Nanobody substitutions against an ArsR-type helix-turn-helix protein

This site asks a binder to cover a largely polar surface, where acidic and basic side chains mingle with small hydrophobic patches. Burying polar groups strips away their water, a cost that hydrogen bonds and close fit must repay. The target is an HTH ArsR-type domain-containing protein from unclassified Candidatus Bathyarchaeota, possibly just one domain of it.

Target sequence: MIDSEKAEKLLKALADKSRLQILECIQEGTSNPGEIAKDLNRHRSTIEKHLRVLLAARIVEKVPSLTKGGQLSVRYKVRENAVTLLAKIREAIKEDLG

Starting nanobody sequence: DVQLVESGGGLVQAGGSLRVSCAASGRTSDINAMGWFRQAPGKEREFVAAIGVFRGKTYYADSVKGRFTISRDSAKNTVYLQMNSLKPEDTAVYYCAARVGPGTLGPYSEEAYNYWGQGTQVTVSS

Folding the sequences together gives this model.
């Protein structure tokens, strides 16, 4: 049985072109908000707002890390179930739209 | 499962150019990055270059920047490494690698990649 509230929250979080692009960046290895902002040519604050939505929907998780200089940094990881879901969405789009 | 097959290796003189290719087959829709590593005799395998599958972001080791270019043909699921201005120290077995699934490691770590080819030999003579 599908939990309708959880499903709605998940689907709403994915129904945004910018958030889908952010997820692609993270999957490709660009996982720090500043790096994502540079890669997408967007303000860091805009990227962080989108990341908060993805975090609240449990699509991504924060991973603490250290720079080479020992400073605390934050990276994001796409959760395994979300990677699988995105792959299935891409397959469905290719079959229907390709 | 993903299978990776490298080709295009060979012998070339210093200053020359060579292009190696890696064709991916199987469940290629799950791939989110592809890259090249190399291993010289008696040395650890090291990162060379990588490319993201979705946005095409490229990454290079400092030792190859400006000389090597990674590119991808999405229609053929093939990644290329164009190697220009080759030096004897570029001599190595070049391995293709692919990342499938989630991870926190960036593109530079070999642990970020879970599928590997058998390698292709590149030899640069002085």
């Amino acid at each position: 049985m599908i939990d309708s509230e959880k499903a709605e929250k998940l689907l709403k979080a994915l129904a945004d072109k910018s958030r889908l692009q952010i997820l692609e960046c993270i999957q490709e290895g660009t996982s720090n908000p500043g790096e994502i902002a540079k890669d997408l040519n967007r303000h860091r604050s805009t990227i962080e707002k989108h990341l908060r939505v993805l975090l609240a929907a449990r699509i991504v998780e924060k991973v603490p890390s250290l720079t080479k200089g020992g400073q605390l940094s934050v990276r994001y990881k796409v959760r395994e179930n979300a990677v699988t879901l995105l792959a299935k969405i891409r397959e469905a789009i290719k079959e229907d739209l390709g | 499962d993903v299978q990776l097959v490298e080709s295009g290796g060979g012998l070339v003189q210093a200053g020359g150019s060579l292009r190696v290719s890696c064709a991916a087959s199987g469940r290629t829709s799950d791939i989110n990055a592809m890259g090249w590593f190399r291993q010289a005799p008696g040395k650890e395998r090291e990162f060379v270059a990588a490319i993201g599958v979705f946005r095409g972001k490229t990454y290079y080791a400092d030792s190859v920047k400006g000389r090597f270019t990674i590119s991808r043909d999405s229609a053929k699921n093939t990644v290329y490494l164009q190697m220009n201005s080759l030096k004897p120290e570029d001599t190595a077995v070049y391995y293709c690698a692919a990342r499938v699934g989630p991870g926190t490691l960036g593109p530079y770590s070999e642990e970020a990649y879970n599928y590997w080819g058998q390698g292709t030999q590149v030899t640069v003579s002085s």

Residues are numbered sequentially along each chain, without an antibody numbering scheme. All structures and binding effects here are model predictions, not experimental findings. Every substitution is in the nanobody, and each variant is compared with its parent, the best design so far.

1. What happens when Gly52 in CDR2 is changed to Ser? Result: Predicted affinity decreases, and the starting design remains the parent. Gly52 grazes target Glu28, beside the stretch of CDR2 backbone that hydrogen bonds to that residue. The variant cannot be placed reliably on the target, so crowding by the new side chain is only a possible explanation.

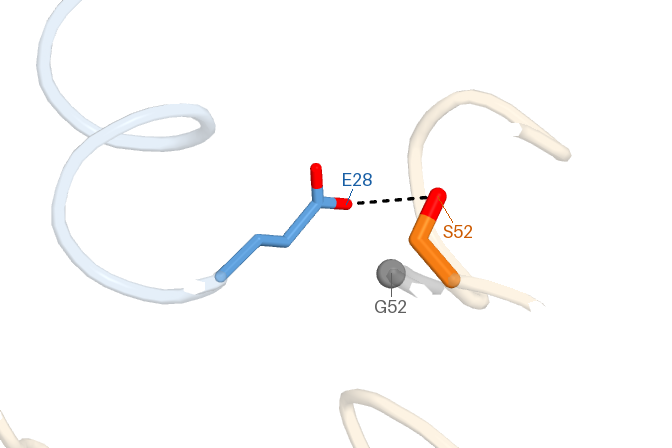
Gly52 to Ser near target Glu28, with the old residue in gray, the new one in orange and the target in blue. Dashes in these pictures mark polar contacts in a single prediction; the description keeps to bonds found in a majority of the models.

2. What is the effect of Val53 to Arg, Phe54 to Asn and Lys57 to Gln in CDR2, with Gly101 to Trp in CDR3? Result: The set is predicted to be harmful and is dropped. In the parent, Val53 and Phe54 make backbone hydrogen bonds to target Glu28. Phe54 also rests against target Glu24, Gln27 and Arg90, Lys57 meets target Asp39, and Gly101 has no consistent partner. Losing the ring may matter, but the variant's binding mode is uncertain and no substitution can be singled out.

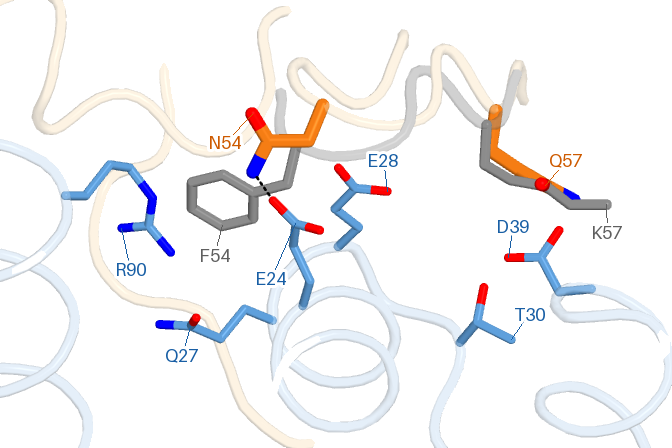
Phe54 to Asn and Lys57 to Gln, with target Glu24, Gln27, Glu28, Thr30, Asp39 and Arg90.

3. How does Gly52 to Ala fare? Result: It brings a predicted loss, so glycine stays. Again no dependable complex emerges. Alanine adds only a methyl group beside target Glu28, which suggests that this position lacks room or needs a backbone shape that glycine adopts most easily.

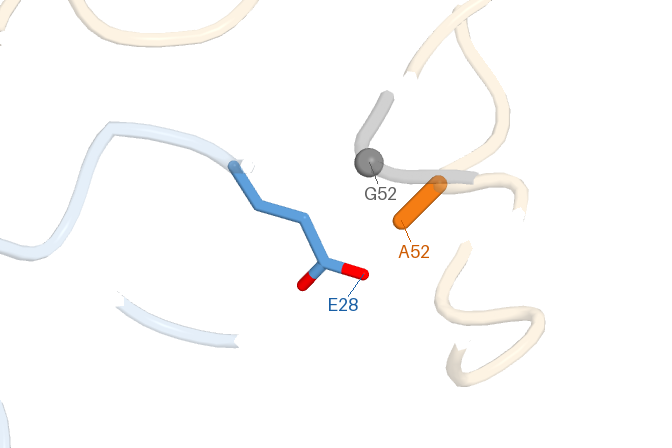
Gly52 to Ala beside target Glu28.

4. What follows from Asp30 to Pro in CDR1, together with Gly52 to Arg? Result: The pair is expected to reduce affinity and is not kept. Asp30 has no lasting target contact in the parent. Arginine could in principle pair with target Glu28, but the variant's placement is unresolved. This fits a need for glycine at 52, although proline may contribute.

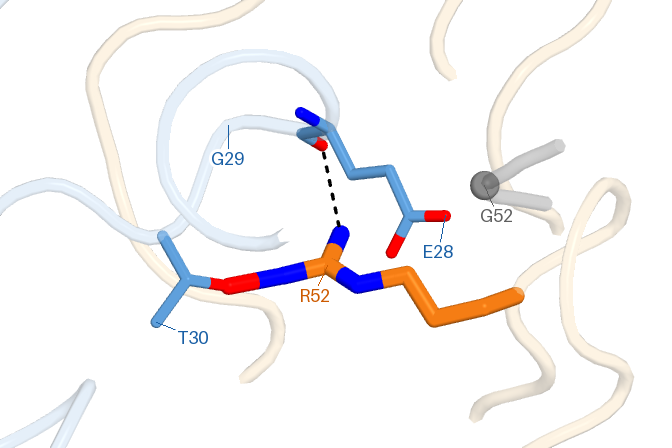
Gly52 to Arg near target Glu28, Gly29 and Thr30.

5. What does Pro102 to Ala do in CDR3? Result: Predicted affinity increases, and this variant becomes the parent. Proline lies against target Lys77, Glu80 and Val83, while alanine loses the Val83 contact. Elsewhere, binder Asn32 gains a hydrogen bond to the backbone of target Gln27, and binder Arg55 loses its salt bridge to target Asp39. Removing the ring may let the loops settle differently, since the local contacts alone do not explain the gain.

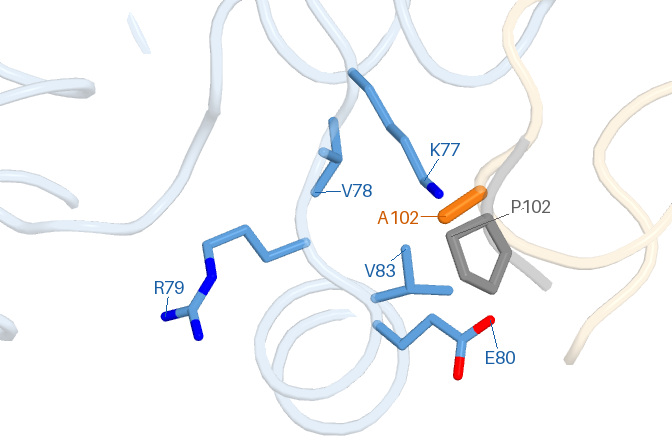
Pro102 to Ala, with target Lys77, Glu80 and Val83.

6. What about Asp30 to Tyr in CDR1? Result: This is predicted to be helpful and is carried forward. Aspartate only skims target Ala87, whereas tyrosine lies against both Thr84 and Ala87. An aromatic ring probably covers these small helix residues better than a short, charged side chain does.

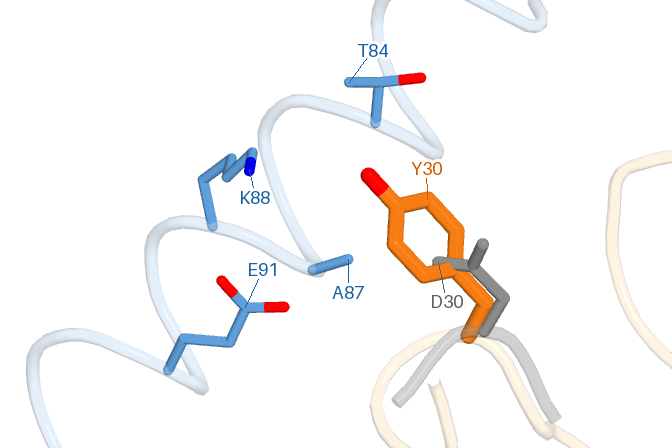
Asp30 to Tyr beside target Thr84, Ala87, Lys88 and Glu91.

7. How does the design respond to Arg27 to Lys in CDR1? Result: Predicted affinity is essentially unchanged, and the parent keeps arginine. Neither side chain holds a contact with the target, and the positive charge is preserved.

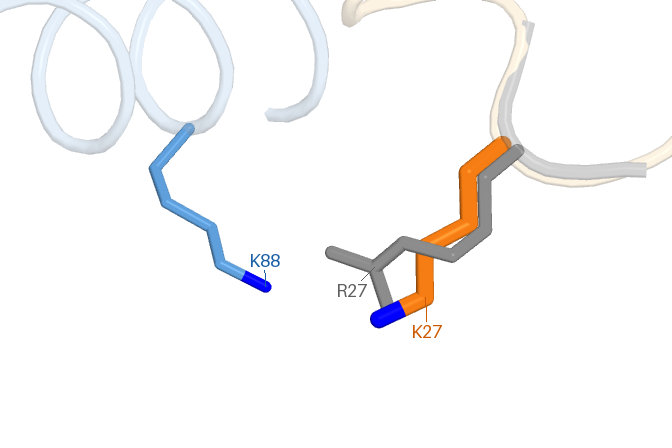
Arg27 to Lys, with target Lys88.

8. What comes of Arg55 to Thr in CDR2, plus Gly106 to Pro in CDR3? Result: There is a predicted gain, and both enter the parent. Threonine keeps arginine's contacts with target Glu24 and Glu28, including the backbone hydrogen bond, and adds a side-chain hydrogen bond to Glu28. Residue 106 brushes target Gly29 before and after. Binder Asn32 and Arg99 also close in on target Glu28, and binder Thr104 on target Ser31. The new hydroxyl and a stiffer CDR3 could each help.

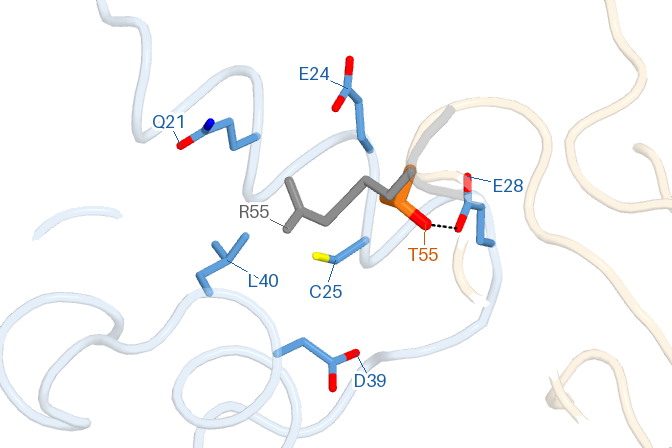
Arg55 to Thr among target Glu24, Cys25, Glu28 and Asp39.

9. What happens with Arg99 to Lys, Gly103 to Asn, Thr104 to Ile and Ser109 to Glu, all in CDR3? Result: Together they are expected to enhance affinity, making this the new parent. Ile104 retains threonine's contacts with target Ser31, Val63 and Arg75 and adds Lys77, plausibly because it suits valine and the hydrocarbon stems of the basic residues. Lys99 keeps the hydrogen bond to the target's Gln27 backbone but loses contact with Glu28. The light touch at 103 shifts from target Ile26 to Gln27, and 109 stays unengaged.

Elsewhere, the backbone of binder Ser29 gains a hydrogen bond to target Arg90, and binder Ala102 firms up against target Lys77. Binder Thr55 and Pro107 draw away from target Glu24 and Glu28, respectively. The credit belongs to the group.

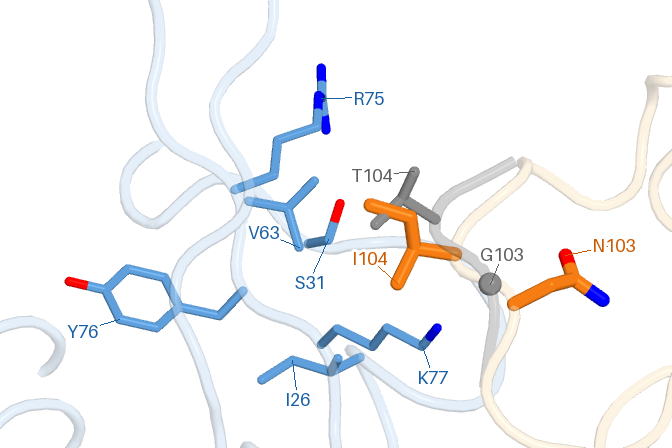
Thr104 to Ile and Gly103 to Asn, with target Ile26, Ser31, Val63, Arg75 and Lys77.

10. What is the effect of Val100 to Thr in CDR3? Result: It is predicted to be harmless but offers no clear gain, so valine stays. The two residues are similar in shape, and neither engages the target consistently.

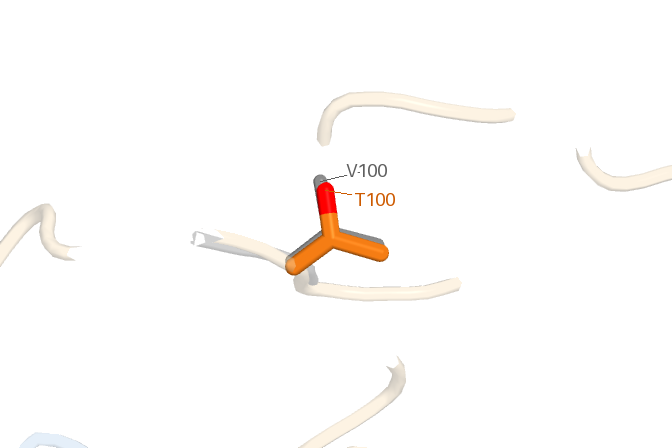
Val100 to Thr, with no target residue near enough to show.

11. How do Thr55 to Val and Pro106 to Ser fare together? Result: Predicted affinity decreases sharply, and the parent stands. Valine keeps the backbone hydrogen bond to target Glu28 and reaches Cys25, but has no hydroxyl to offer the glutamate. Ser106 loses proline's faint contact with target Gly29. Binder Ser29 also loses its bond to target Arg90, and binder Asn32 its contact with Glu28. The missing hydroxyl is a likely factor, though a looser CDR3 could be too.

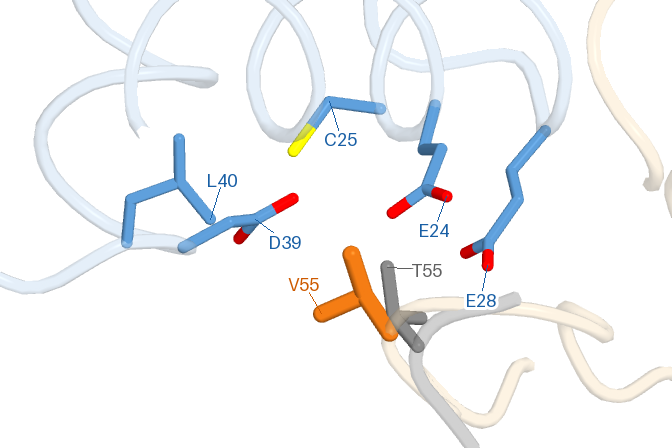
Thr55 to Val among target Glu24, Cys25, Glu28 and Asp39.

12. What follows from Tyr30 to Leu and Phe54 to Thr? Result: The predicted loss is large, and neither is kept. Leucine only grazes target Ala87, where tyrosine sits firmly. Thr54 hydrogen bonds to target Glu24 and keeps the backbone bond to Glu28, but gives up the ring's packing against Gln27, Glu28 and Arg90. Binder Val53 loses its backbone bond to Glu28 as well. The new polar contact apparently cannot replace the lost aromatic coverage, although the two substitutions are not separated.

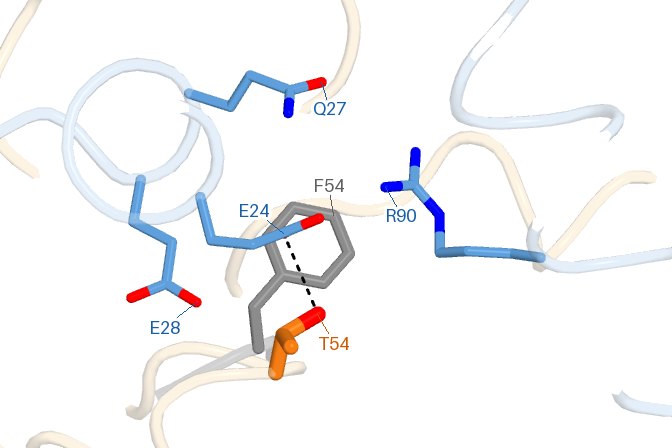
Phe54 to Thr, with target Glu24, Gln27, Glu28 and Arg90.

13. What about Gly52 to Asp, Val53 to His and Gly56 to Asp in CDR2, with Gly101 to Leu in CDR3? Result: This combination is predicted to be very harmful and is discarded. In the parent, Gly52 and Gly56 skim target Glu28, Val53 bonds to it through the backbone, and Gly101 skims target Val83. The variant has no trustworthy modelled placement. Added negative charge near Glu28 and the loss of Gly52 are both plausible causes.

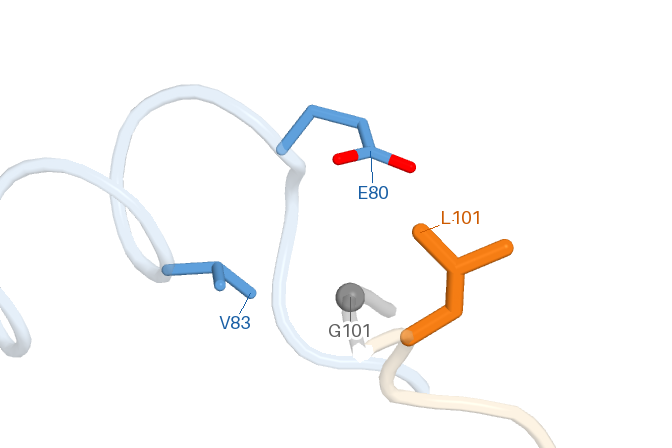
Gly101 to Leu near target Glu80 and Val83, with the variant laid onto the parent's pose.

14. What comes of Asn32 to Lys in CDR1, with Gly101 to Asn, Ala102 to Leu and Asn103 to Ala in CDR3? Result: They are expected to reduce affinity greatly, so the parent is retained. Lys32 still meets target Gln27 but loses asparagine's hydrogen bond to its backbone and the contact with Glu28. Leu102 adds target Val83 to Lys77 and Glu80, while 101 and 103 lose their light contacts. Binder Lys99 also releases the Gln27 backbone, and binder Ile104 leaves target Ser31. Disrupted bonding around Gln27 may outweigh the added packing.

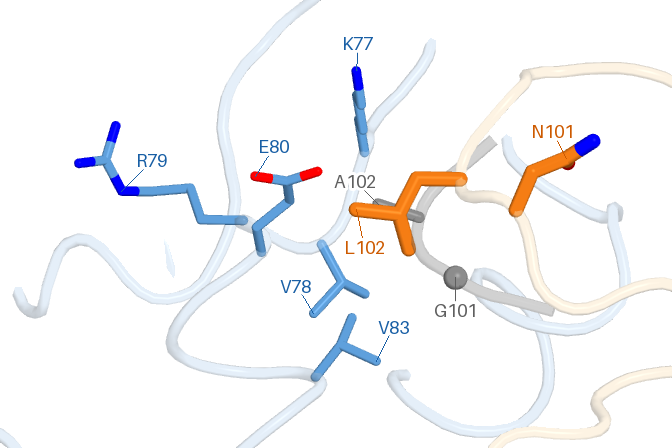
Ala102 to Leu and Gly101 to Asn, with target Lys77, Glu80 and Val83.

15. What does Phe54 to Tyr do? Result: Predicted affinity stays about level, and phenylalanine remains. Tyrosine preserves the ring's contacts and the backbone bond to target Glu28. It adds a hydrogen bond to target Arg90, but binder Ser29 loses its own bond to that residue, so the changes may cancel.

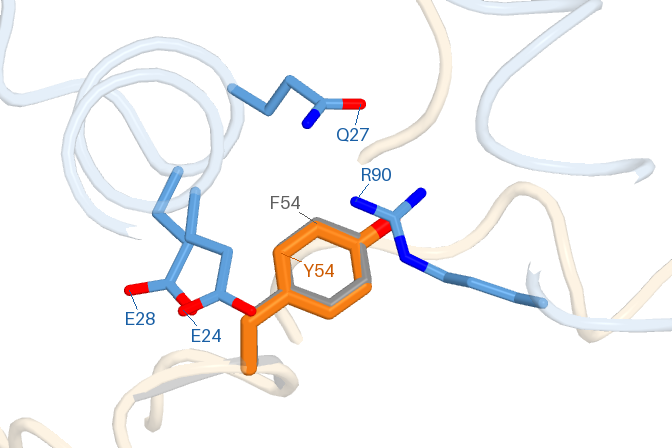
Phe54 to Tyr, with target Glu24, Gln27, Glu28 and Arg90.

16. How does the design respond to Lys57 to Glu in CDR2? Result: There is a predicted loss, and lysine stays. In the parent, Lys57 forms a salt bridge with target Asp39. Glutamate puts a like charge there instead, probably turning attraction into repulsion.

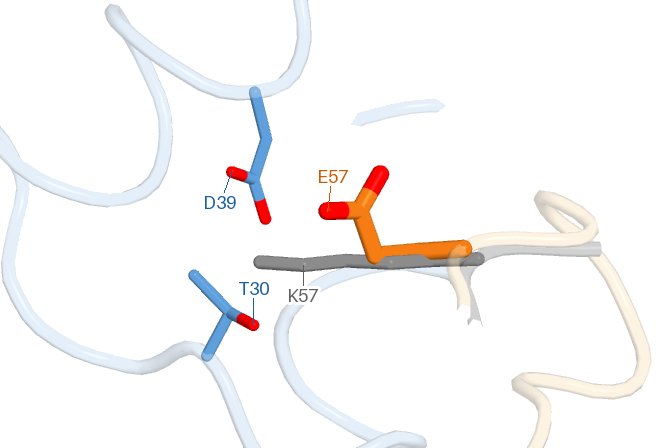
Lys57 to Glu near target Thr30 and Asp39.

The best design overall is variant 9, which has a confidently modelled interface and is predicted to bind far better than the start. It carries Asp30 to Tyr, Arg55 to Thr, Arg99 to Lys, Pro102 to Ala, Gly103 to Asn, Thr104 to Ile, Gly106 to Pro and Ser109 to Glu.

Final nanobody sequence: DVQLVESGGGLVQAGGSLRVSCAASGRTSYINAMGWFRQAPGKEREFVAAIGVFTGKTYYADSVKGRFTISRDSAKNTVYLQMNSLKPEDTAVYYCAAKVGANILPPYEEEAYNYWGQGTQVTVSS

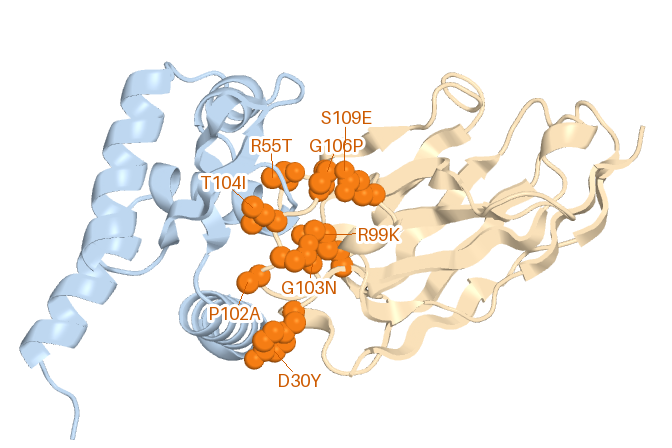
The final complex, with the target in pale blue, the binder in pale orange and the side chains that differ from the start as orange spheres.

The predictions favor a binder organized around target Gln27 and Glu28. The backbone of binder residues 53 to 55 and the Thr55 hydroxyl hydrogen bond to Glu28, while binder Asn32 and Lys99 hold the Gln27 backbone. Position 54 suits an aromatic ring, either Phe or Tyr, spanning target Glu24 to Arg90. Around this center, the models favor Tyr30 over target Ala87, a positive residue at 57 facing target Asp39, and a small Ala102 beside target Lys77 and Glu80. Binder Ser29 bonds to target Arg90 and Glu91, and Ile104 covers the patch around target Val63, though Ile104, like Thr55 and Pro106, is supported only in combination.

The clearest things to avoid, by these predictions, are replacing Gly52 and putting a negative charge at 57. Combinations that remove the aromatic rings, the Thr55 hydroxyl or the bonds to the Gln27 backbone also fare poorly, while conservative substitutions at 27 and 100 make little difference.